# Designing an antibody Fv against a Myxococcus carbohydrate-binding protein

The target is a carbohydrate binding module family 25 domain-containing protein from Myxococcus.

Target sequence, possibly a single domain: MFASSNPLPFGSTAAIHYSADRLTQCRGTINGTTPGWTITGYYQFNDGPVQRFWVAGFSSTPNPPAPSIPLNTRGTLAIWFENTSRWGCQTWDSNFGNNHVFTVQ

Starting Fv, with heavy and light chains each numbered sequentially: VH: QVQLQESGPGLVAPSQSLSITCTVSGFSLTSYTVNWVRQPPGKGLEWLGMINSRGGTAYNSALKSRLSISKDNSKSQVFLKMNSLHTDDTARYYCARELWYILDYWGQGTTVTVSS VL: DIVLTQSPASLSASVGETVTITCRASGNVYKVVAWYQQKQGKSPQLLVYYNSILEDGVPSRFSGSGSGTQYSLKINSLQPDDFGSYYCQHMLSEFTFGGGTKLEIK

In silico complex, binder last:
């Protein structure tokens, strides 16, 4: 997670830095080498629509770049993560149900 | 055995609302994400949106102002609502289970015709 | 959002031929590409995921390949049962489908 500031400046862009090591319950490989799991991130401004993005998994290299979130809405930005697998495992990192919450001002 | 089955109105007038129910069996809505996909006659597949195991929703950005997805975990049902229908919304509507990033089980789909 | 452009839009081929369907992405999709087959009047079915991994029960005459923005599905020794439509799919933020390729038997 990025931790350098809260609140976040309105009008800027926030990059999400999430360590896959935080969420390890749904791991495994296909054919011994390809990750059969993903970590999906979610974000929501206030009570608005949920957006989702890919964080990790599927490939050993290269992974997609960390997503950037345009901070064009003042208020609350909530972020949480999900680990899923090809075999139906599911776990969450929702900061003990409170999510990872930032203020945009 | 994983199954999904869509049930919809068949024929709907323009400007009205569409409601479709996806009834699932063989898995729990508290453990899987369900997606909605439509296919106009003779055309390709268009993703509409999803509801995850915790009830969080996301929508196709081009359609999001007209879409609502909800569910009832105890009845094993997922609901799609679309407002302000146009004739271009005529399509076969599918619900599908998301496993990982893929859609591994699909319903048979239900055809909705938007016509006066 | 990533746009997936499939080509050709339609294709006629004879049983026993080898065909290739392509999917071009508007940006890098990191091999996170799936292919679906849809037979006339039926729901789509997964064939290939993560670019080149066959779903269980899919014949080995199907193969996927590609990297970056260019991906393809190859069908060796085309059978009558292979006729239908094929869609590529990606998910980085939203599910995105290619426009489809209709495969008709000559």
């Amino acid at each position: 997670m990025f931790a350098s500031s809260n609140p976040l400046p309105f009008g800027s862009t926030a990059a999400i830095h999430y360590s896959a090591d935080r969420l390890t319950q749904c791991r495994g490989t296909i054919n011994g080498t390809t990750p059969g799991w993903t970590i999906t991130g979610y974000y929501q401004f206030n009570d608005g629509p949920v957006q989702r993005f890919w964080v990790a998994g599927f490939s050993s290299t290269p992974n997609p770049p960390a997503p950037s979130i345009p901070l064009n809405t003042r208020g609350t930005l909530a972020i949480w993560f999900e680990n899923t697998s090809r075999w139906g495992c599911q776990t969450w990192d929702s900061n003990f149900g409170n999510n990872h919450v930032f203020t945009v001002q | 055995q994983v199954q999904l089955q869509e049930s919809g109105p068949g024929l709907v007038a323009p400007s009205q609302s569409l409601s479709i129910t996806c009834t699932v069996s063989g898995f729990s809505l508290t453990s899987y994400t369900v997606n909605w996909v439509r296919q106009p006659p003779g055309k390709g597949l268009e993703w509409l949106g999803m509801i995850n195991s915790r009830g969080g929703t996301a929508y196709n950005s081009a359609l999001k102002s007209r879409l609502s997805i909800s569910k009832d975990n105890s009845k094993s049902q997922v609901f799609l609502k679309m407002n302000s229908l146009h004739t271009d919304d005529t399509a076969r509507y599918y619900c599908a289970r998301e496993l990982w990033y893929i859609l591994d089980y699909w319903g048979q789909g239900t055809t909705v015709t938007v016509s006066s | 959002d990533i746009v997936l452009t499939q080509s050709p839009a339609s294709l006629s081929a004879s049983v026993g031929e080898t065909v290739t369907i392509t999917c071009r992405a508007s940006g890098n999709v990191y091999k996170v590409v799936a292919w679906y087959q849809q037979k006339q009047g039926k729901s789509p079915q997964l064939l290939v995921y993560y670019n080149s991994i066959l779903e269980d029960g899919v014949p080995s005459r199907f193969s996927g390949s590609g990297s970056g923005t260019q991906y393809s599905l190859k069908i060796n020794s085309l059978q009558p049962d292979d006729f239908g439509s094929y869609y590529c799919q990606h998910m980085l933020s939203e599910f995105t489908f290619g426009g489809g390729t209709k495969l008709e038997i000559k």

Every structure and outcome here is a computed prediction, and none comes from measurement.

## The loops around target R52 and R86

What happens with heavy S31R and light I53F? Heavy S31 grazes target Q90, while light I53 rests against target I30 and T34. Predicted binding is stronger, and this variant becomes the parent sequence. Heavy R31 hydrogen-bonds through its backbone to Q90, and light F53 also reaches target N31. Either change could be responsible.

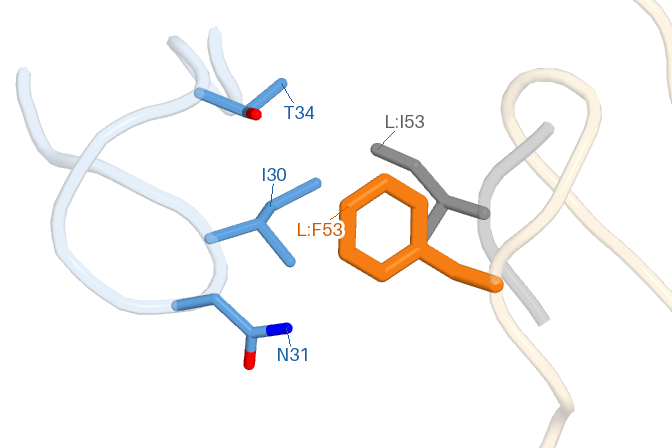
Light I53F beside target I30, N31 and T34, with the old side chain gray, the new one orange and target residues blue. Here and below, any dashes link polar atoms that lie close in one sampled model; a bond that most other predictions lack is treated as absent in the text.

How do heavy G56S, light E55L and light M91F fare together? Heavy G56 brushes target V50, light E55 forms a salt bridge with target R86, and light M91 has no steady partner. The variant is predicted to weaken binding and is dropped. Light F91 meets target R52, but the salt bridge disappears, as does the backbone hydrogen bond between heavy T57 and V50. Those losses may outweigh the gains.

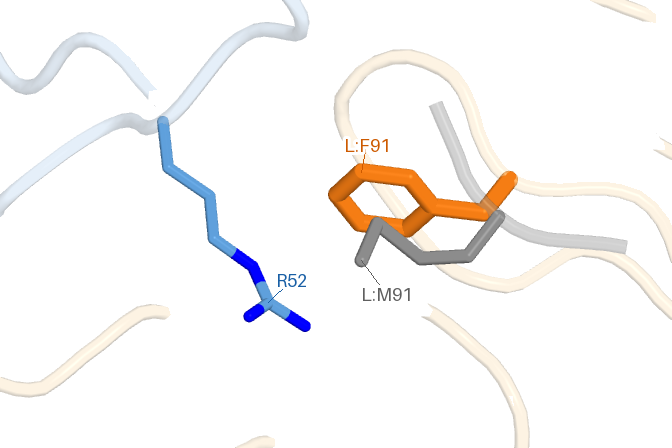
Light M91F beside target R52.

What does heavy Y101R do alone? The tyrosine lies against target F58. The variant is expected to be a stronger binder and becomes the parent sequence. The arginine runs along target T38, T40 and W54, despite the like charge of nearby target R52. Its long, flexible side chain probably fits this surface well enough to offset any repulsion.

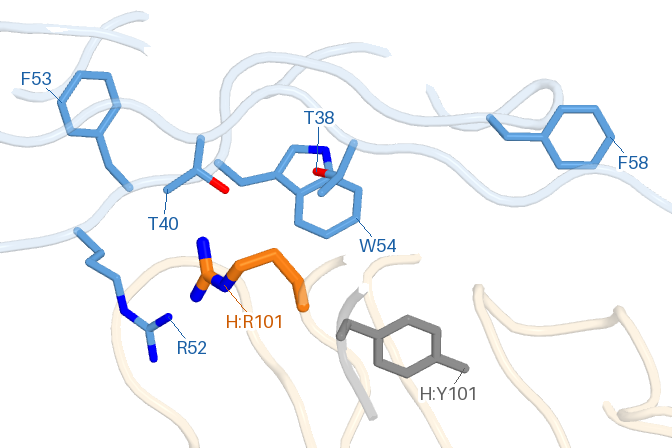
Heavy Y101R among target T38, T40, R52, W54 and F58.

What follows from heavy S53Q, heavy Y59W and light E94D? Heavy S53 hydrogen-bonds to target Q90, heavy Y59 skims target P49, and light E94 pairs with target R52. Predicted binding is weaker, so none is kept. Heavy Q53 trades Q90 for target E82 and W92, heavy W59 leans on P49, and light D94 retains the salt bridge. These contacts do not readily explain the decline.

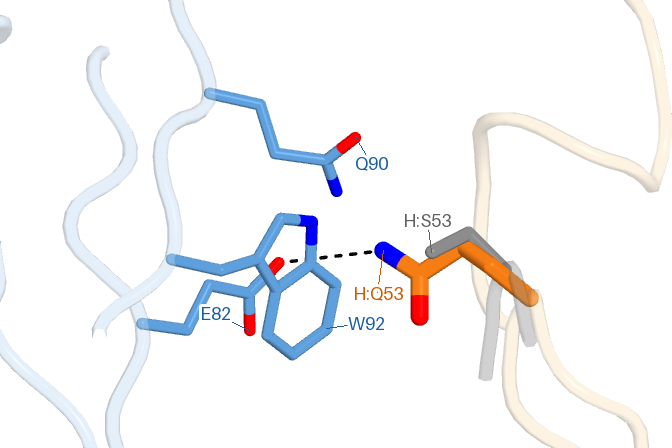
Heavy S53Q near target E82, Q90 and W92.

## The edges near target G88 and P64

What is the effect of heavy Y32R with light L92W? Heavy Y32 only grazes target G88. Light L92 touches target P64 and shares a backbone hydrogen bond with target W54. Predicted binding is about the same, and the parent sequence stays. Heavy R32 bonds to the G88 backbone and light W92 adds ring contact with W54, without net benefit.

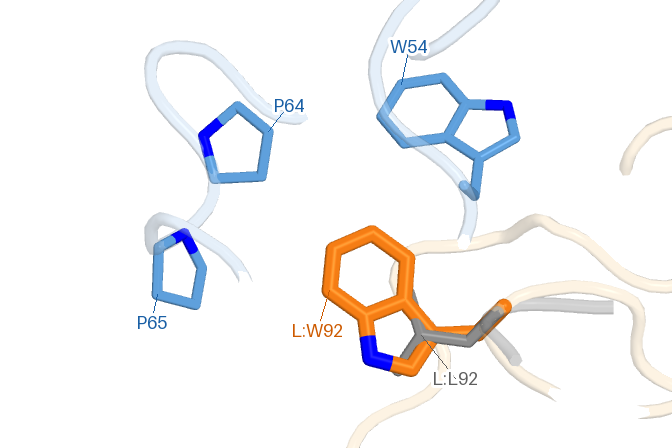
Light L92W beside target W54, P64 and P65.

How does the light chain respond to Y30R, Y49F and Y50F? Light Y30 covers target P64 and P65, while light Y49 and Y50 hydrogen-bond to target R86 and the target W37 backbone, respectively. The variant is far less likely to bind, by the model, and is discarded. Light R30 bonds to the backbone of target P62 and N63, but both phenylalanines lose their hydrogen bonds. The cost may lie in those bonds or in removing a ring from the prolines.

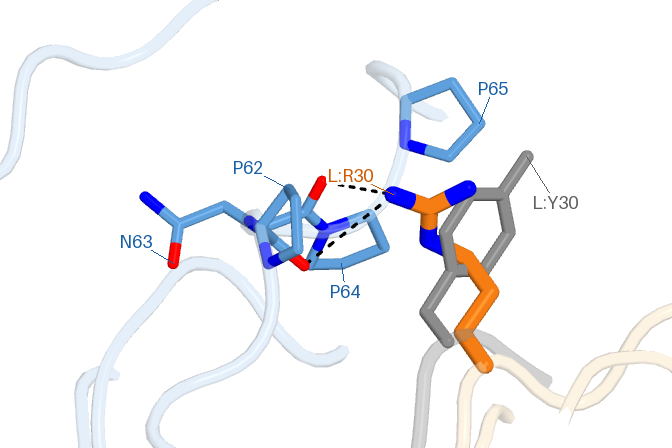
Light Y30R along target P62, N63, P64 and P65.

What if light F53I restores the starting residue? In the parent sequence, the phenylalanine now sits against target F58 and S59. The substitution is predicted to weaken binding, so F53 stays. Isoleucine contacts target T34 instead, and light Y49 loses its packing against target R86. The larger ring seems to fill this setting better.

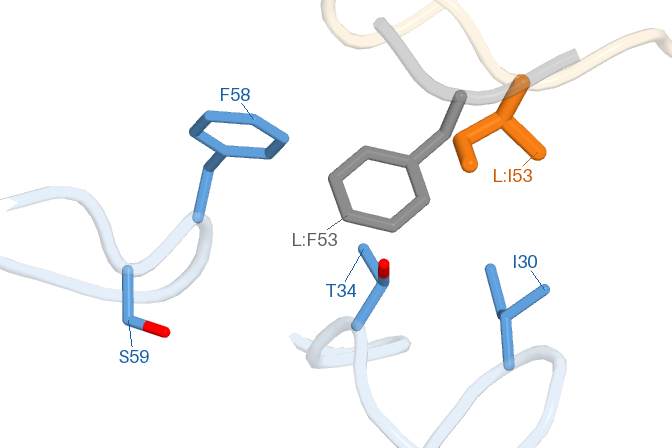
Light F53I near target I30, T34, F58 and S59.

What comes of heavy R31S, L99G and R101L? Heavy R31 hydrogen-bonds to target G88 and Q90, heavy L99 brushes target S85 and G88, and heavy R101 lines target T38, T40 and W54. Predicted binding is much weaker, and the parent sequence is retained. Serine loses the bonds, glycine has no steady contact, and leucine gives up T40 for target F58. Losing both arginines plausibly matters, although glycine could also loosen CDR-H3.

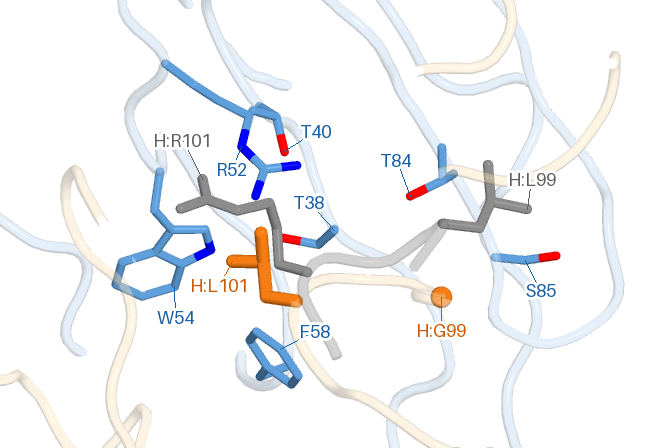
Heavy R101L and L99G near target T38, T40, W54, F58 and S85.

Where do heavy Y32R and L99Q lead? Both original residues make only glancing contact around target G88. The variant is about as likely to bind, by the model, and is not adopted. Heavy R32 bonds to the G88 backbone, and heavy Q99 to the backbone of target S85 and R86. Such bonds may merely replace ones made with water.

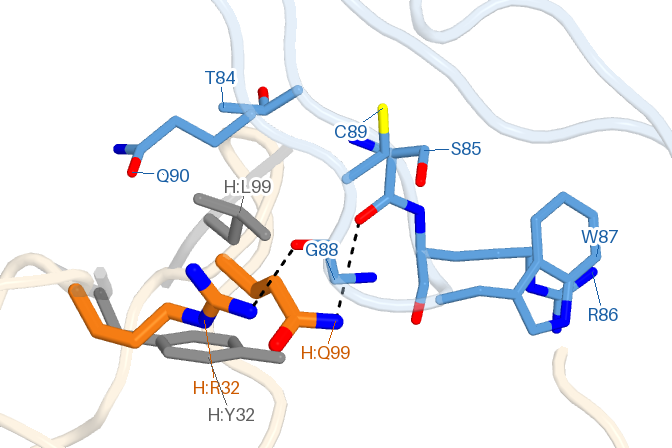
Heavy L99Q and Y32R along target S85, R86 and G88.

## The surface around target I30, W54 and F58

What happens when heavy G56S joins light Y49F and F53I? Heavy G56 skims target V50, light Y49 hydrogen-bonds to target R86, and light F53 contacts target F58 and S59. This combination is predicted to strengthen binding and becomes the parent sequence. Heavy S56 settles against V50, light F49 lies against target I30 and R86, and light I53 meets target T34. Heavy N52 gains a hydrogen bond to target Y42, as in the earlier G56S variant. Since F53I alone was unfavorable, the benefit probably comes from the other substitutions or from the combination.

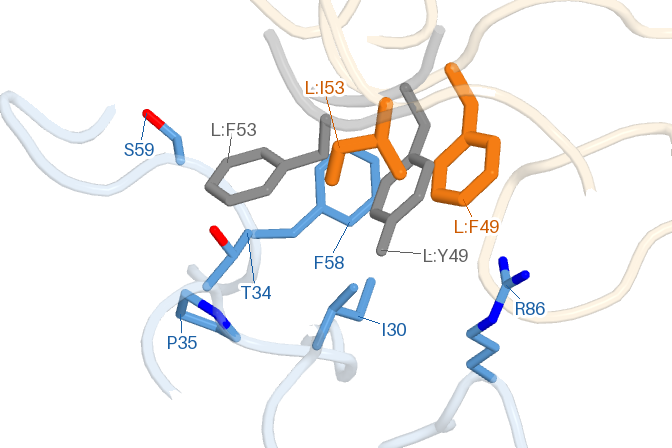
Light Y49F and F53I near target I30, T34, F58, S59 and R86.

How do heavy L99Q and light L92W behave in this parent sequence? Heavy L99 now touches target R86, while light L92 still meets target W54 and P64. Predicted binding hardly changes, and neither is carried forward. Glutamine exchanges packing for a bond to the R86 backbone, perhaps an even trade, and tryptophan again lies against W54.

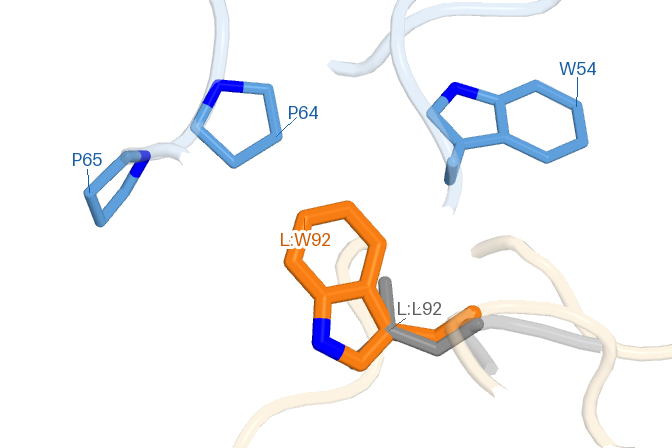
Light L92W next to target W54, P64 and P65.

And light L92W by itself? The leucine provides the backbone bond to target W54 and contact with target P64. The variant is expected to bind about equally well, so leucine stays. Tryptophan keeps both and reaches target P65 and P67, but light F49 and E94 lose contacts elsewhere. The shared backbone bond may matter more than side-chain size.

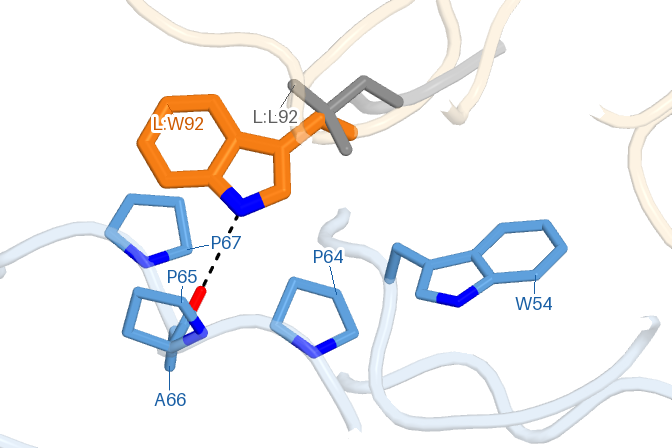
Light L92W with target W54, P64, P65 and P67.

What do heavy W100G and light Y30L do? Heavy W100 nestles among target I30, G36 to T38, F58 and T84 to R86, while light Y30 spans target P62 to P65. The variant is expected to be a far weaker binder and is set aside. Glycine leaves only faint contact, and leucine touches target W54 and P64. The vacated tryptophan site is the likeliest cause, though neither substitution is tested alone.

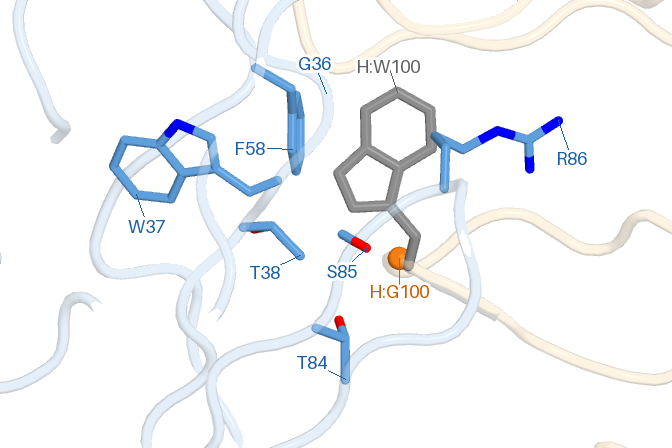
Heavy W100G among target G36, W37, T38, F58, T84, S85 and R86.

What about heavy R31K with light F49L? Heavy R31 bonds to the target G88 backbone, and light F49 rests on target I30 and R86. Predicted binding is essentially unchanged, and the parent sequence stands. Lysine just brushes target Q90 and leucine just reaches R86, suggesting that neither original contact is essential here.

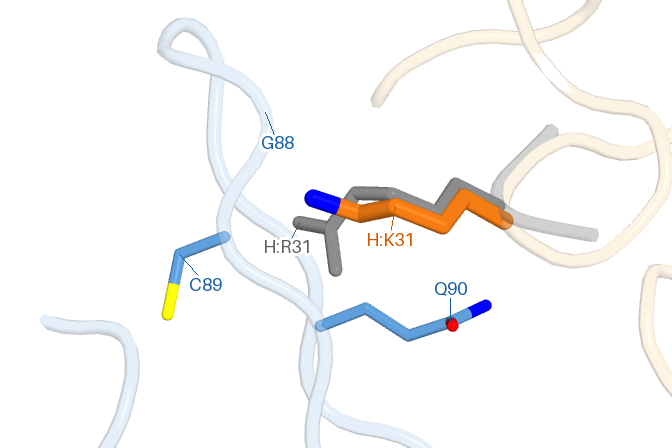
Heavy R31K beside target G88, C89 and Q90.

## The region of target V50, R52 and W92

How do heavy R54S, heavy T57N and light F95R turn out? Heavy R54 lies against target W92, heavy T57 pairs backbones with target V50, and light F95 grazes target R52. By the model, the variant is much less likely to bind, and it is dropped. Its placement is too uncertain to assign contacts. Losing the W92 contact or adding positive charge near R52 could contribute.

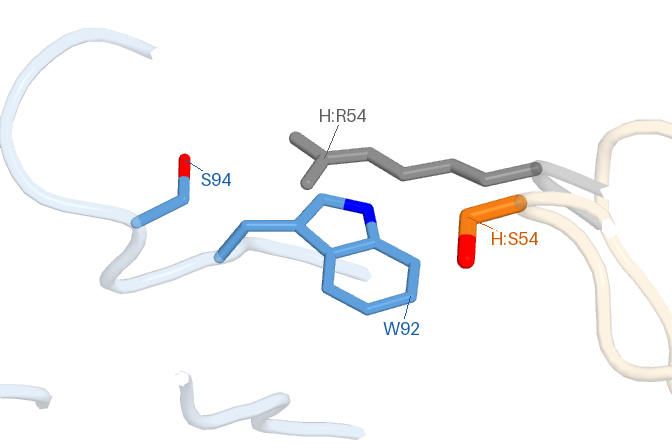
Heavy R54S near target W92 and S94, with the variant overlaid on the parent sequence's pose.

What results from heavy E98D and light Y30I? Heavy E98 forms a salt bridge with target R52, and light Y30 covers target P62 to P65. The pair is predicted to weaken binding greatly and is not kept. No reliable arrangement emerges, so explanations are tentative: aspartate may be too short, or isoleucine may cover the prolines poorly.

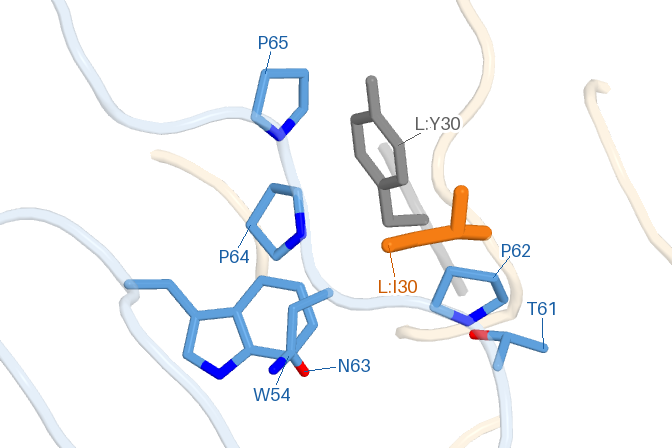
Light Y30I near target W54 and P62 to P65.

What changes with heavy R54K, A58I and E98S? These heavy positions meet target W92, V50 and R52, respectively. Predicted binding is far weaker, leaving the parent sequence in place. Lysine retains W92 and isoleucine extends to target Q51 and R52, but serine loses the salt bridge. Heavy T57 also loses its backbone bond to V50. Both the missing charge and crowding by isoleucine are plausible causes.

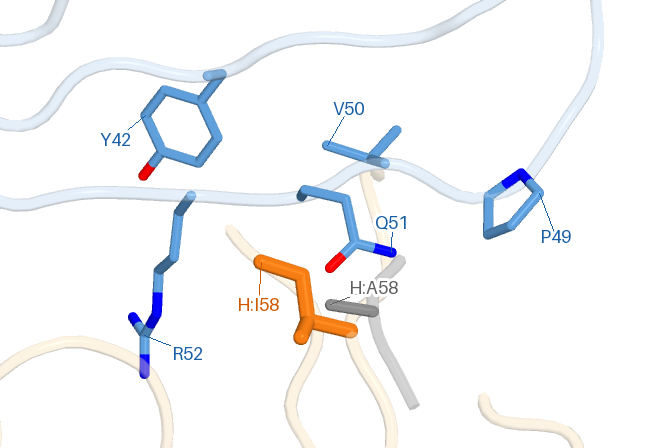
Heavy A58I beside target P49, V50, Q51 and R52.

What do heavy R31F and light E94A bring? Heavy R31 bonds to the target G88 backbone, while light E94 holds target R52 through a salt bridge and a hydrogen bond to its backbone. The variant is expected to be a much weaker binder and is rejected. Phenylalanine bonds through its backbone to target Q90, and alanine has no steady partner. Because the G88 bond seemed dispensable earlier, losing the glutamate is the likelier cause.

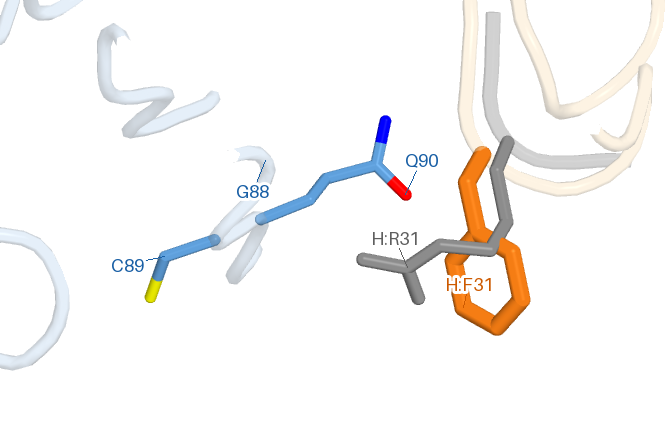
Heavy R31F beside target G88, C89 and Q90.

## What the target wants from a binder

The best design carries heavy S31R, G56S and Y101R with light Y49F, and light 53 is back to isoleucine. Its predicted binding is far stronger than at the start, with a confidently modelled interface.

Final sequence: VH: QVQLQESGPGLVAPSQSLSITCTVSGFSLTRYTVNWVRQPPGKGLEWLGMINSRGSTAYNSALKSRLSISKDNSKSQVFLKMNSLHTDDTARYYCARELWRILDYWGQGTTVTVSS VL: DIVLTQSPASLSASVGETVTITCRASGNVYKVVAWYQQKQGKSPQLLVFYNSILEDGVPSRFSGSGSGTQYSLKINSLQPDDFGSYYCQHMLSEFTFGGGTKLEIK

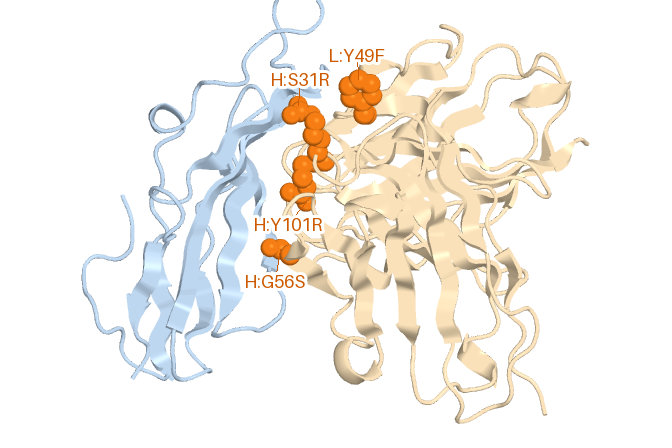
The final complex, with the target pale blue, the binder pale orange and side chains that differ from the start as orange spheres.

The predictions favor glutamates at heavy 98 and light 94 around target R52, and acidic residues at light 55 and 56 near target R86. They favor tryptophan at heavy 100 between target W37, F58 and R86, and tyrosine at light 30 over the target's proline-rich loop. Much of this evidence comes from combined substitutions, whereas arginine at heavy 101 is favored over tyrosine on its own.

The favored designs also keep the backbone bonds from heavy T57 to target V50 and from light L92 to target W54. Light 49 and 53 suit hydrophobic side chains, with the better choice at 53 apparently depending on the other substitutions present.

Extra hydrogen bonds from heavy 32 or 99 and extra bulk at light 92 bring no predicted gain. The models argue against shortening or neutralizing the acidic partners of target R52, and against removing the rings at heavy 100 and light 30.